# Exploring the interface between a minibinder and a bacterial lectin domain protein

The target is a bulb-type lectin domain-containing protein from an Oscillospiraceae bacterium, possibly just one domain of it.

Target sequence: MKQIFSGEVFEVLPTSNGIIFSYCKEVAEENIIVAYKMISFENGRFTDVAKNIYMITKFGNNYKAIANNCKNYITVKSLVLPNGKVFLLETDGSAILLDNDGTPVWTGSLTYRSSNPADIVLYNNALWAAYPECNVLLRYNLATMREELRIGGNKSPFDKPRDLFIDGDTVMVSNQGSKKLVEVNLNSYSVFEYEEFEEPLYQYIKVGDNRFAVLESGLYLI

Starting binder: MSADMSLAEYLRELAKTEEGRDQAELALKYYELREDNPSAFNSLPHHHQRLGNRLIENAERARR

Here is the predicted structure of the unmutated complex.
Amino acid sequence: MKQIFSGEVFEVLPTSNGIIFSYCKEVAEENIIVAYKMISFENGRFTDVAKNIYMITKFGNNYKAIANNCKNYITVKSLVLPNGKVFLLETDGSAILLDNDGTPVWTGSLTYRSSNPADIVLYNNALWAAYPECNVLLRYNLATMREELRIGGNKSPFDKPRDLFIDGDTVMVSNQGSKKLVEVNLNSYSVFEYEEFEEPLYQYIKVGDNRFAVLESGLYLI
Amino acid sequence: MSADMSLAEYLRELAKTEEGRDQAELALKYYELREDNPSAFNSLPHHHQRLGNRLIENAERARR
Repeated sequence: MKQIFSGEVFEVLPTSNGIIFSYCKEVAEENIIVAYKMISFENGRFTDVAKNIYMITKFGNNYKAIANNCKNYITVKSLVLPNGKVFLLETDGSAILLDNDGTPVWTGSLTYRSSNPADIVLYNNALWAAYPECNVLLRYNLATMREELRIGGNKSPFDKPRDLFIDGDTVMVSNQGSKKLVEVNLNSYSVFEYEEFEEPLYQYIKVGDNRFAVLESGLYLI
Repeated sequence: MSADMSLAEYLRELAKTEEGRDQAELALKYYELREDNPSAFNSLPHHHQRLGNRLIENAERARR
């Protein structure tokens, strides 16, 4: 495991030929800003990037329409559905479905037992959500938005699950509390402890053959 | 600082400037969420909690 960036990394996103990430940058007078860097797999070089490039990477070319619809809350996650519409998760657990031009066509809530999901992912025609305060994953029927299945709860394999990464038929669950990356097969519901870290685990992604982890101290190639 | 401007008032004033707008608006959203609905803040992805807490801390320091 190799540290490739030292500092407070907020989020890592895949790009076509590398990764892009947001981080806390200290500037003159010991102030901070949110800054962005890209790493190309071709040359391994870090490049400073503008906020708009990061926002397009995160939300797609419709990111301005997303911002207009989320003025009171911050979008936690966006998903492009099979029909091309965009599903948004907001900080209060509310969810918004946008049509092709960014117009809201449905709203609802993913709150479960007074807790909000920290992340959502799409697998086939189902939505999976992670609930850090309940230590569960829930599957929702995408057509009805009703809960179909729960993994975890009592004696849960999860401990503050905050980030989900789909890898084929599995989801990799980043457990902040236990510092464990847990693998869940989304067809058999088999659960395995895939990897354990020496620091709190905040995010895992895989881009091509490269695996990355965001830990307390920085960004790591694992 | 005139009349001990609140953090939210300070952030709204910063949001009127072009160079401060984006970060001030984001800090204000996290601050109001954390104050008005701490349960929702505690359920956020960790990167949102890190970012939110750091932006609020930075704004408090700069306001003083």

This 64-residue helical minibinder lays its fourth helix across the target's E8, F10 and I32. Its second helix leans against target I74, while its third helix and the following loop reach target T91, N116 and R162.

Every structure here, like every gain, loss or tie, is a computational estimate rather than a measurement. Each round mutates the parent, meaning the top-ranked design at that point.

## The fourth helix and its neighbors

Round 1 changes R to D at position 54, in the fourth helix, where the arginine forms a salt bridge with target E8 and rests against C24 and I32. Predicted affinity holds steady, and the parent stays. The aspartate puts a negative charge near E8, so the tie suggests the original bridge contributes little in this pose.

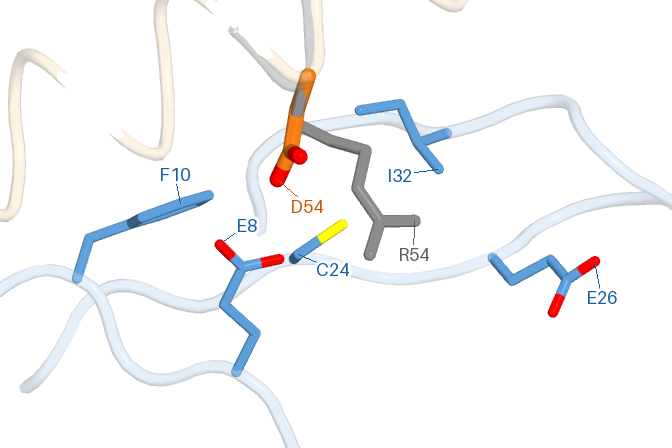
R to D at position 54 near target E8, C24 and I32, with the old side chain gray, the new one orange and target residues blue. Only one of the repeated predictions is pictured each time, with dashes for its possible hydrogen bonds; the text goes by what most predictions agree on, which may be fewer bonds.

Round 2 combines R to W at position 54 with P to I at position 45, a loop proline touching target V76 and A118. The variant scores far below the parent and cannot be placed reliably. Either the bulky tryptophan or the loss of proline's rigidity could be responsible.

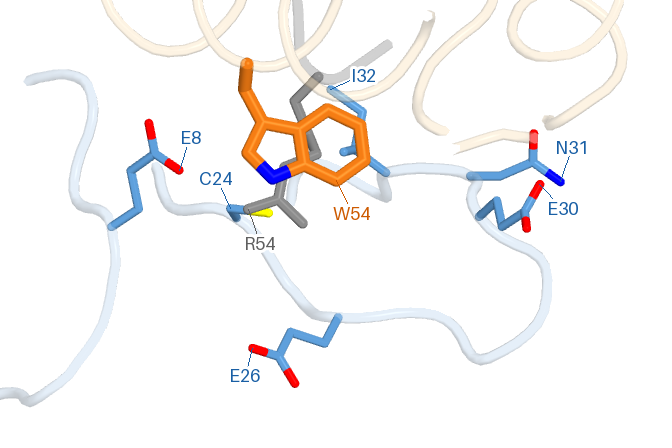
R to W at position 54, with target E8, C24 and I32.

Round 3 makes A to S at position 40, in the third helix, and N to H at position 58, in the fourth. The alanine grazes target T91 and N116; the asparagine hydrogen-bonds to target N31 and touches I32. The ranking is essentially unchanged, so neither is kept. Serine bonds to N116, and histidine to N31 and the target's E30 backbone, but binder R50 loses its bond to the target's V9 backbone, perhaps offsetting the gains.

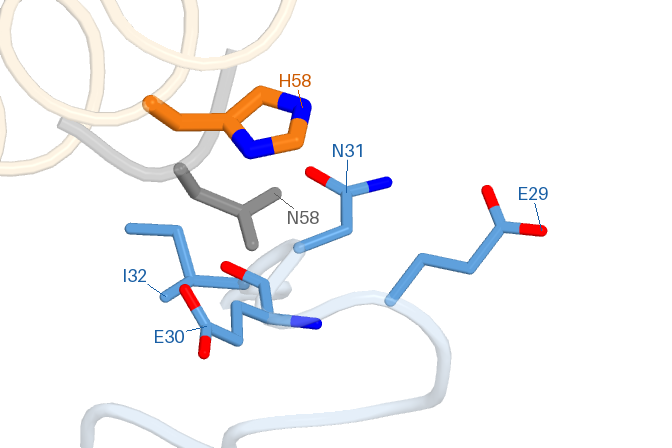
N to H at position 58, with target E30, N31 and I32.

Round 4 tries L to W at position 51, a fourth-helix leucine resting on target F10. It scores level with the parent, which remains. Tryptophan extends to target I32, I33 and V34, while binder L26, K29 and Y30 lose their hold on target I74. The ring seems to gain hydrophobic contact at the second helix's expense.

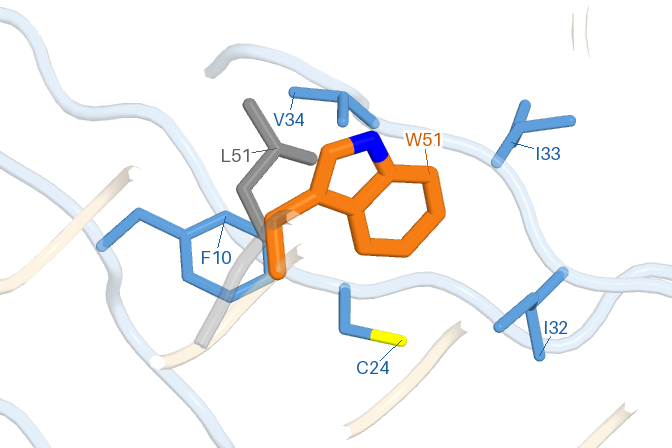
L to W at position 51, with target F10, I32, I33 and V34.

Round 5 pairs Y to N at position 30, where the second-helix tyrosine covers target I74, with R to E at position 54, E8's salt-bridge partner. Predicted affinity falls sharply, and no dependable binding mode emerges. Since aspartate at 54 is tolerated, losing the tyrosine is a reasonable suspect, though the longer glutamate could also matter.

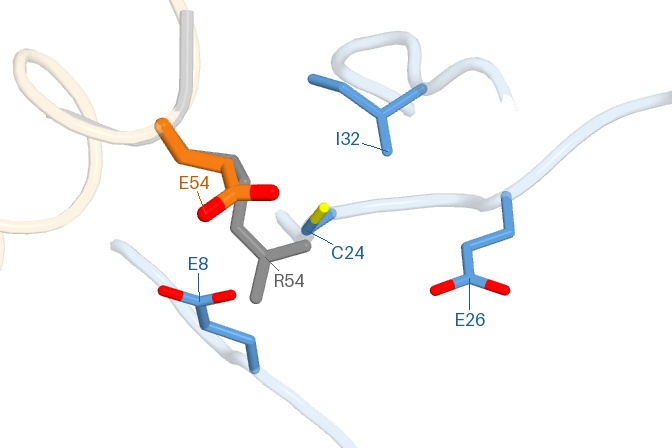
R to E at position 54, overlaid on the parent's pose near target E8, C24 and I32.

## The loop and the flanking helices

Round 6 swaps L to F at position 44. This loop leucine touches target T91, and its backbone hydrogen-bonds to target R162. The variant ranks lower and is set aside. Phenylalanine keeps both interactions, so the contacts leave the decline unexplained.

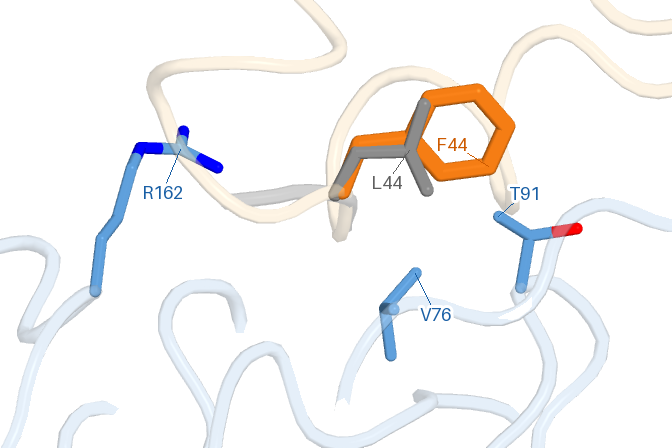
L to F at position 44, with target V76, T91 and R162.

Round 7 brings K to Y at position 29, in the second helix, and R to N at position 50, in the fourth. The lysine touches target I74 and bonds to the K71 backbone. The arginine lies against target F10 and Y202, salt-bridges to E8, and bonds to the backbones of V9 and E216. The modelled interface improves greatly, and this design becomes the parent.

Tyrosine now lies along target K71 and N72 and hydrogen-bonds to T91, while asparagine bonds to E8. The whole binder shifts: its D22 meets target K51, its L26 meets target Y73, and its Y30 leaves target I74 to bond with N72. A shorter residue at 50 may allow a new seating that the tyrosine supports, but neither mutation is tested alone.

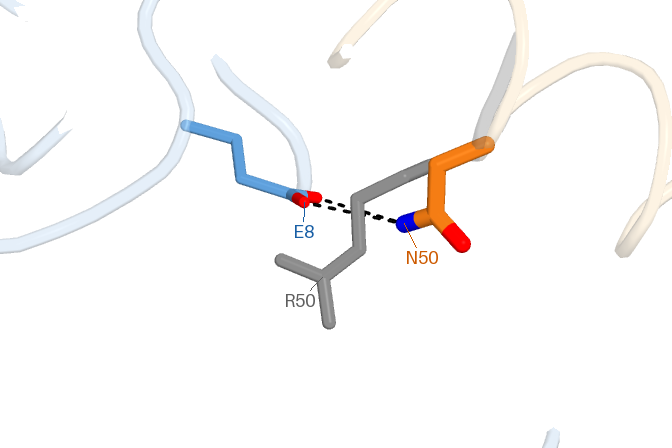
R to N at position 50 beside target E8, with the old binder overlaid on the new pose.

Round 8 changes S to E at position 43, a third-helix serine that now sits against target E133 and bonds through its backbone to R162. Predicted affinity plunges, leaving the binder's placement uncertain. A larger, negative side chain probably crowds and repels E133.

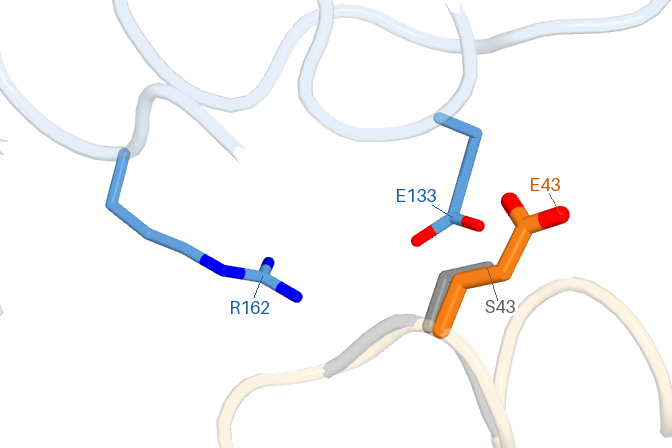
S to E at position 43, overlaid on the parent's pose by target E133 and R162.

Round 9 alters the second helix with Y to Q at position 30 and L to F at position 33. The tyrosine bonds to target N72, and the leucine only brushes target T91 and D92. The pair ranks much lower, without a trustworthy pose. As in round 5, Y30 is lost alongside another mutation, so its importance is plausible but unproven.

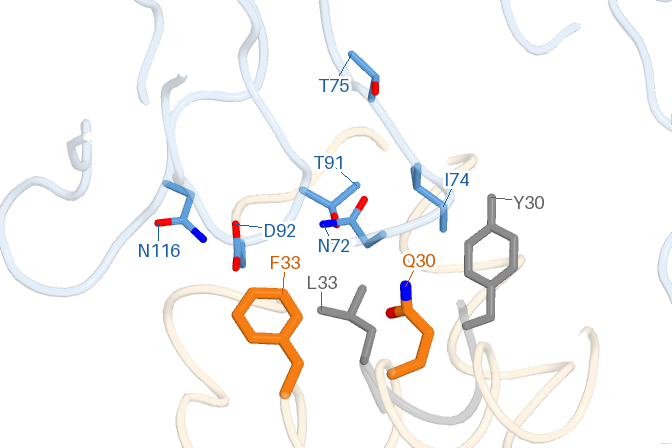
Y to Q at position 30 and L to F at position 33, with target N72, T91 and D92.

Round 10 combines A to F at position 40, which skims target T91, D92 and N116, with H to W at position 46, a fourth-helix histidine bonded to target Y202 and E216. Together they are predicted to diminish binding. Phenylalanine settles against T91 and N116, but tryptophan makes only glancing contact with target E8 and Y202. The lost hydrogen bonds may outweigh the added packing.

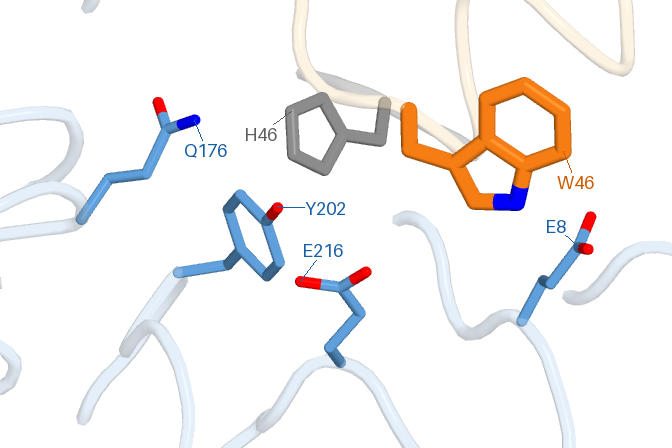
H to W at position 46, with target E8, Y202 and E216.

## Around target I32

Round 11 tests R to Y at position 54. In the shifted pose, this arginine salt-bridges to target E26 and lies against I32. The variant scores far below the parent, with no well-defined complex. Tyrosine cannot supply the charge and may fit poorly, so arginine appears to matter more here than in the starting pose.

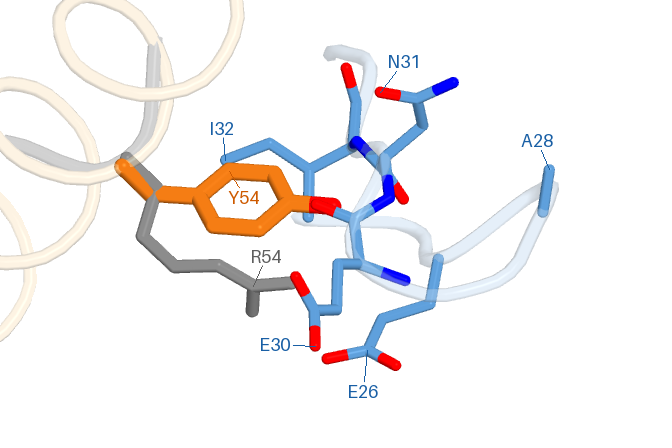
R to Y at position 54, overlaid on the parent's pose near target E26 and I32.

Round 12 makes L to I at position 55, another fourth-helix contact with target I32. The modelled interface deteriorates badly. Isoleucine hardly reaches I32, and hydrogen bonds from binder Y30 to target N72 and binder H47 to target E8 disappear. Branching nearer the backbone likely gives the wrong shape for this spot.

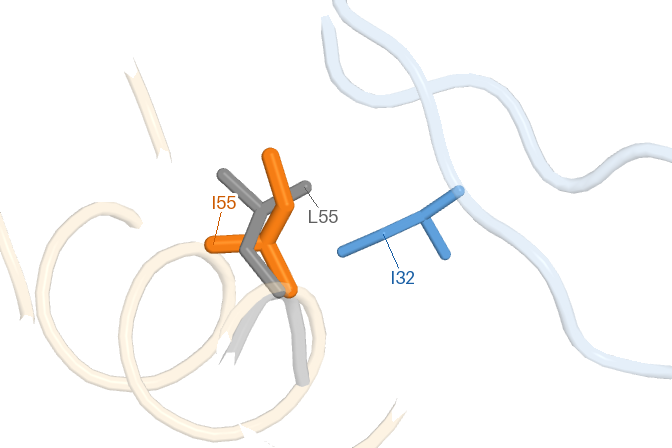
L to I at position 55, with target I32.

Round 13 joins A to H at position 40, at the fringe of target T91, D92 and N116, with L to F at position 55, against target I32. Predicted affinity drops steeply, and the binder finds no convincing position. Either ring might cause crowding, and their effects cannot be separated.

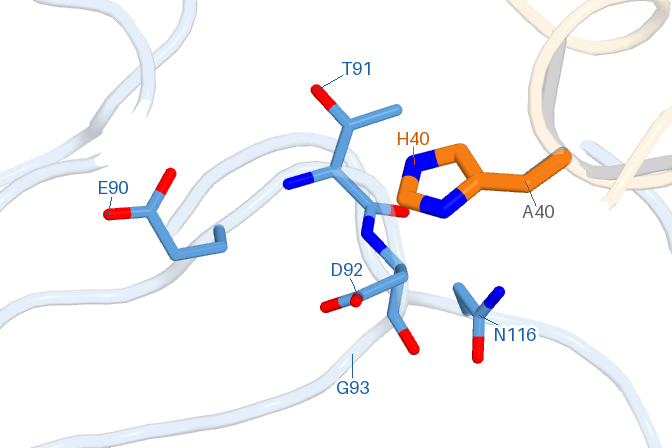
A to H at position 40, overlaid on the parent's pose near target T91, D92 and N116.

## Around target F10

Round 14 revisits L to W at position 51, where leucine now touches target F10, I32 and V34. This time the variant ranks far lower, and its pose is unresolved. The shifted binder presumably lacks room for a ring that the starting arrangement tolerates.

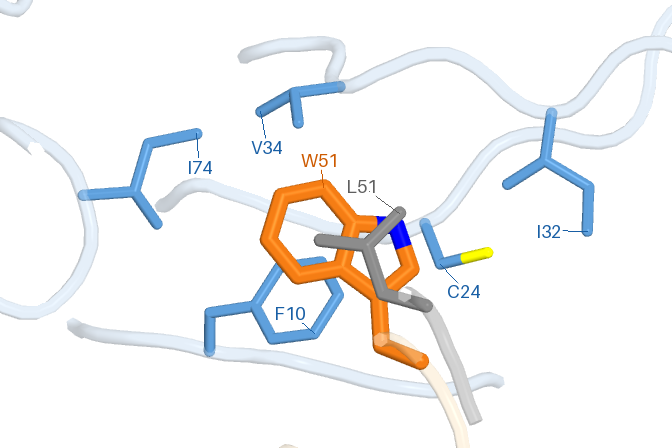
L to W at position 51, with target F10, I32 and V34.

Round 15 changes H to F at position 48, a fourth-helix histidine against target F10 and T75. The mutation is predicted to diminish binding greatly. Phenylalanine keeps those contacts and adds target I74, but binder H46 loses its bond to target Y202, and binder H47 its bonds to target E8 and the E216 backbone. The larger ring may push these neighbors out of position.

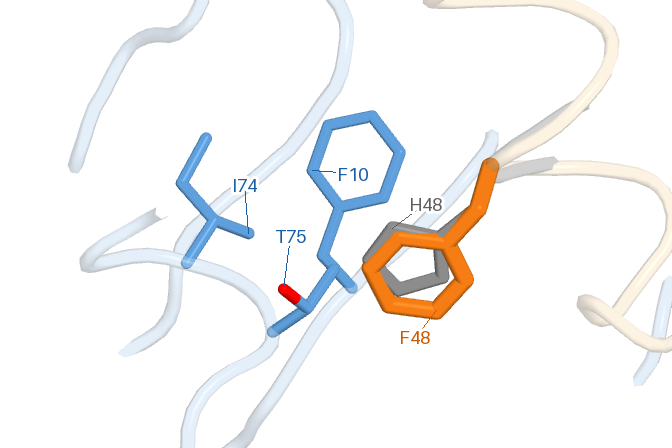
H to F at position 48, with target F10, I74 and T75.

Round 16 tries L to F at position 51, again among target F10, I32 and V34. Predicted affinity rises, making this the new parent. Phenylalanine retains those partners and adds target C24 and I33, although binder L26 leaves target Y73 and binder H47 releases target E8. It seems to fill this hydrophobic patch better than leucine without tryptophan's excess bulk.

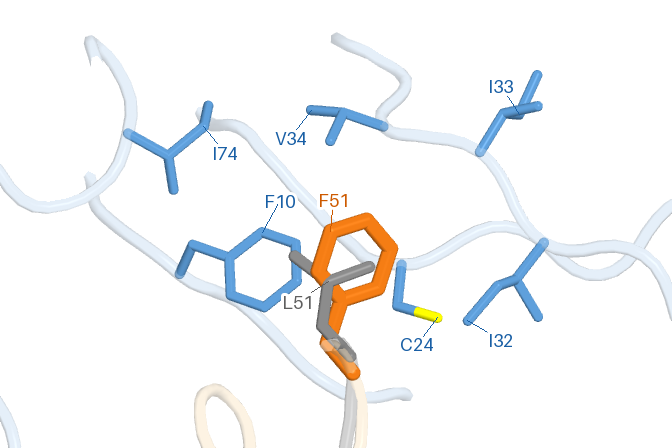
L to F at position 51, with target F10, C24, I32, I33 and V34.

Round 17 combines L to A at position 26, a second-helix leucine lightly touching target V34, N72 and Y73, with H to Y at position 48, against target F10. The design scores well below the parent, a large loss. Alanine makes no lasting target contact, while tyrosine keeps F10, reaches target T75 and bonds to the I74 backbone. Bonds from binder Y30 to target N72 and binder R54 to the target's E30 backbone vanish, suggesting a disturbed fit.

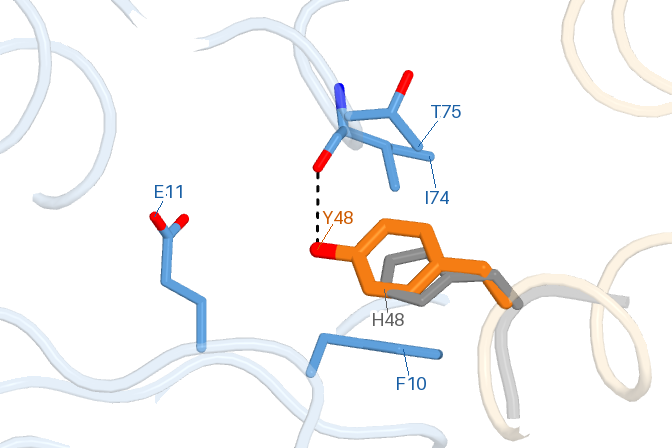
H to Y at position 48, with target F10, I74 and T75.

Round 18 makes H to Y at position 48 alone, replacing the histidine on target F10. It ranks lower, and the parent stands. Tyrosine touches target F10 and T75 and bonds to the F10 backbone, so the contacts do not explain the decline. The milder loss implies that alanine at 26 adds to the damage in round 17, perhaps because leucine supports the second helix.

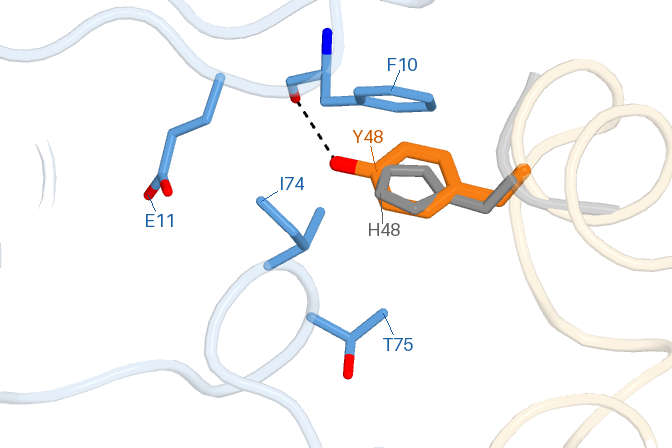
H to Y at position 48, with target F10, E11 and T75.

## What the target wants

The best design comes from round 16 and carries K to Y at position 29, R to N at position 50 and L to F at position 51. It ranks far above the start, with a confidently predicted interface.

Final binder: MSADMSLAEYLRELAKTEEGRDQAELALYYYELREDNPSAFNSLPHHHQNFGNRLIENAERARR

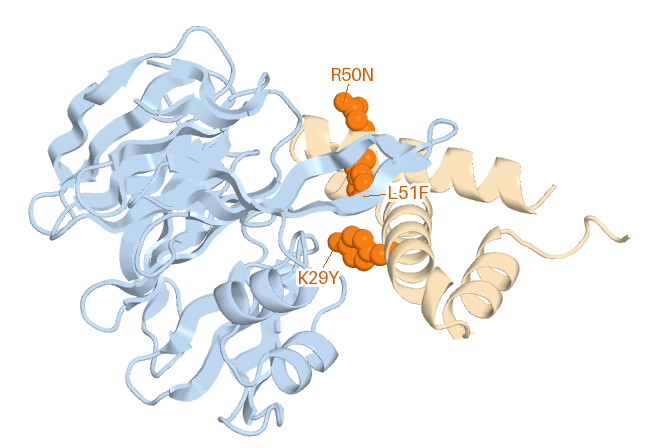
The final complex, with the target pale blue, the binder pale orange and side chains that differ from the start as orange spheres.

The predictions favor a closely fitted hydrophobic center: phenylalanine at binder position 51 against target F10, C24 and I32 through V34, with leucine at 55 on I32. Around it, they favor binder histidines at 46 to 48 facing target F10, Y202 and E216, and arginine at 54 opposite target E26. Tyrosine at 29 and asparagine at 50 are favored as a pair. In the modelled complex, binder Y30 bonds to target N72, and binder D22 salt-bridges to target K51.

The predictions also favor keeping the small serine at 43 and the leucines at 26 and 44. In the final pose, they argue against glutamate beside target E133, larger rings at 48, tryptophan at 51, tyrosine at 54 and isoleucine at 55. Added bulk is favored only where the target appears to have room for it.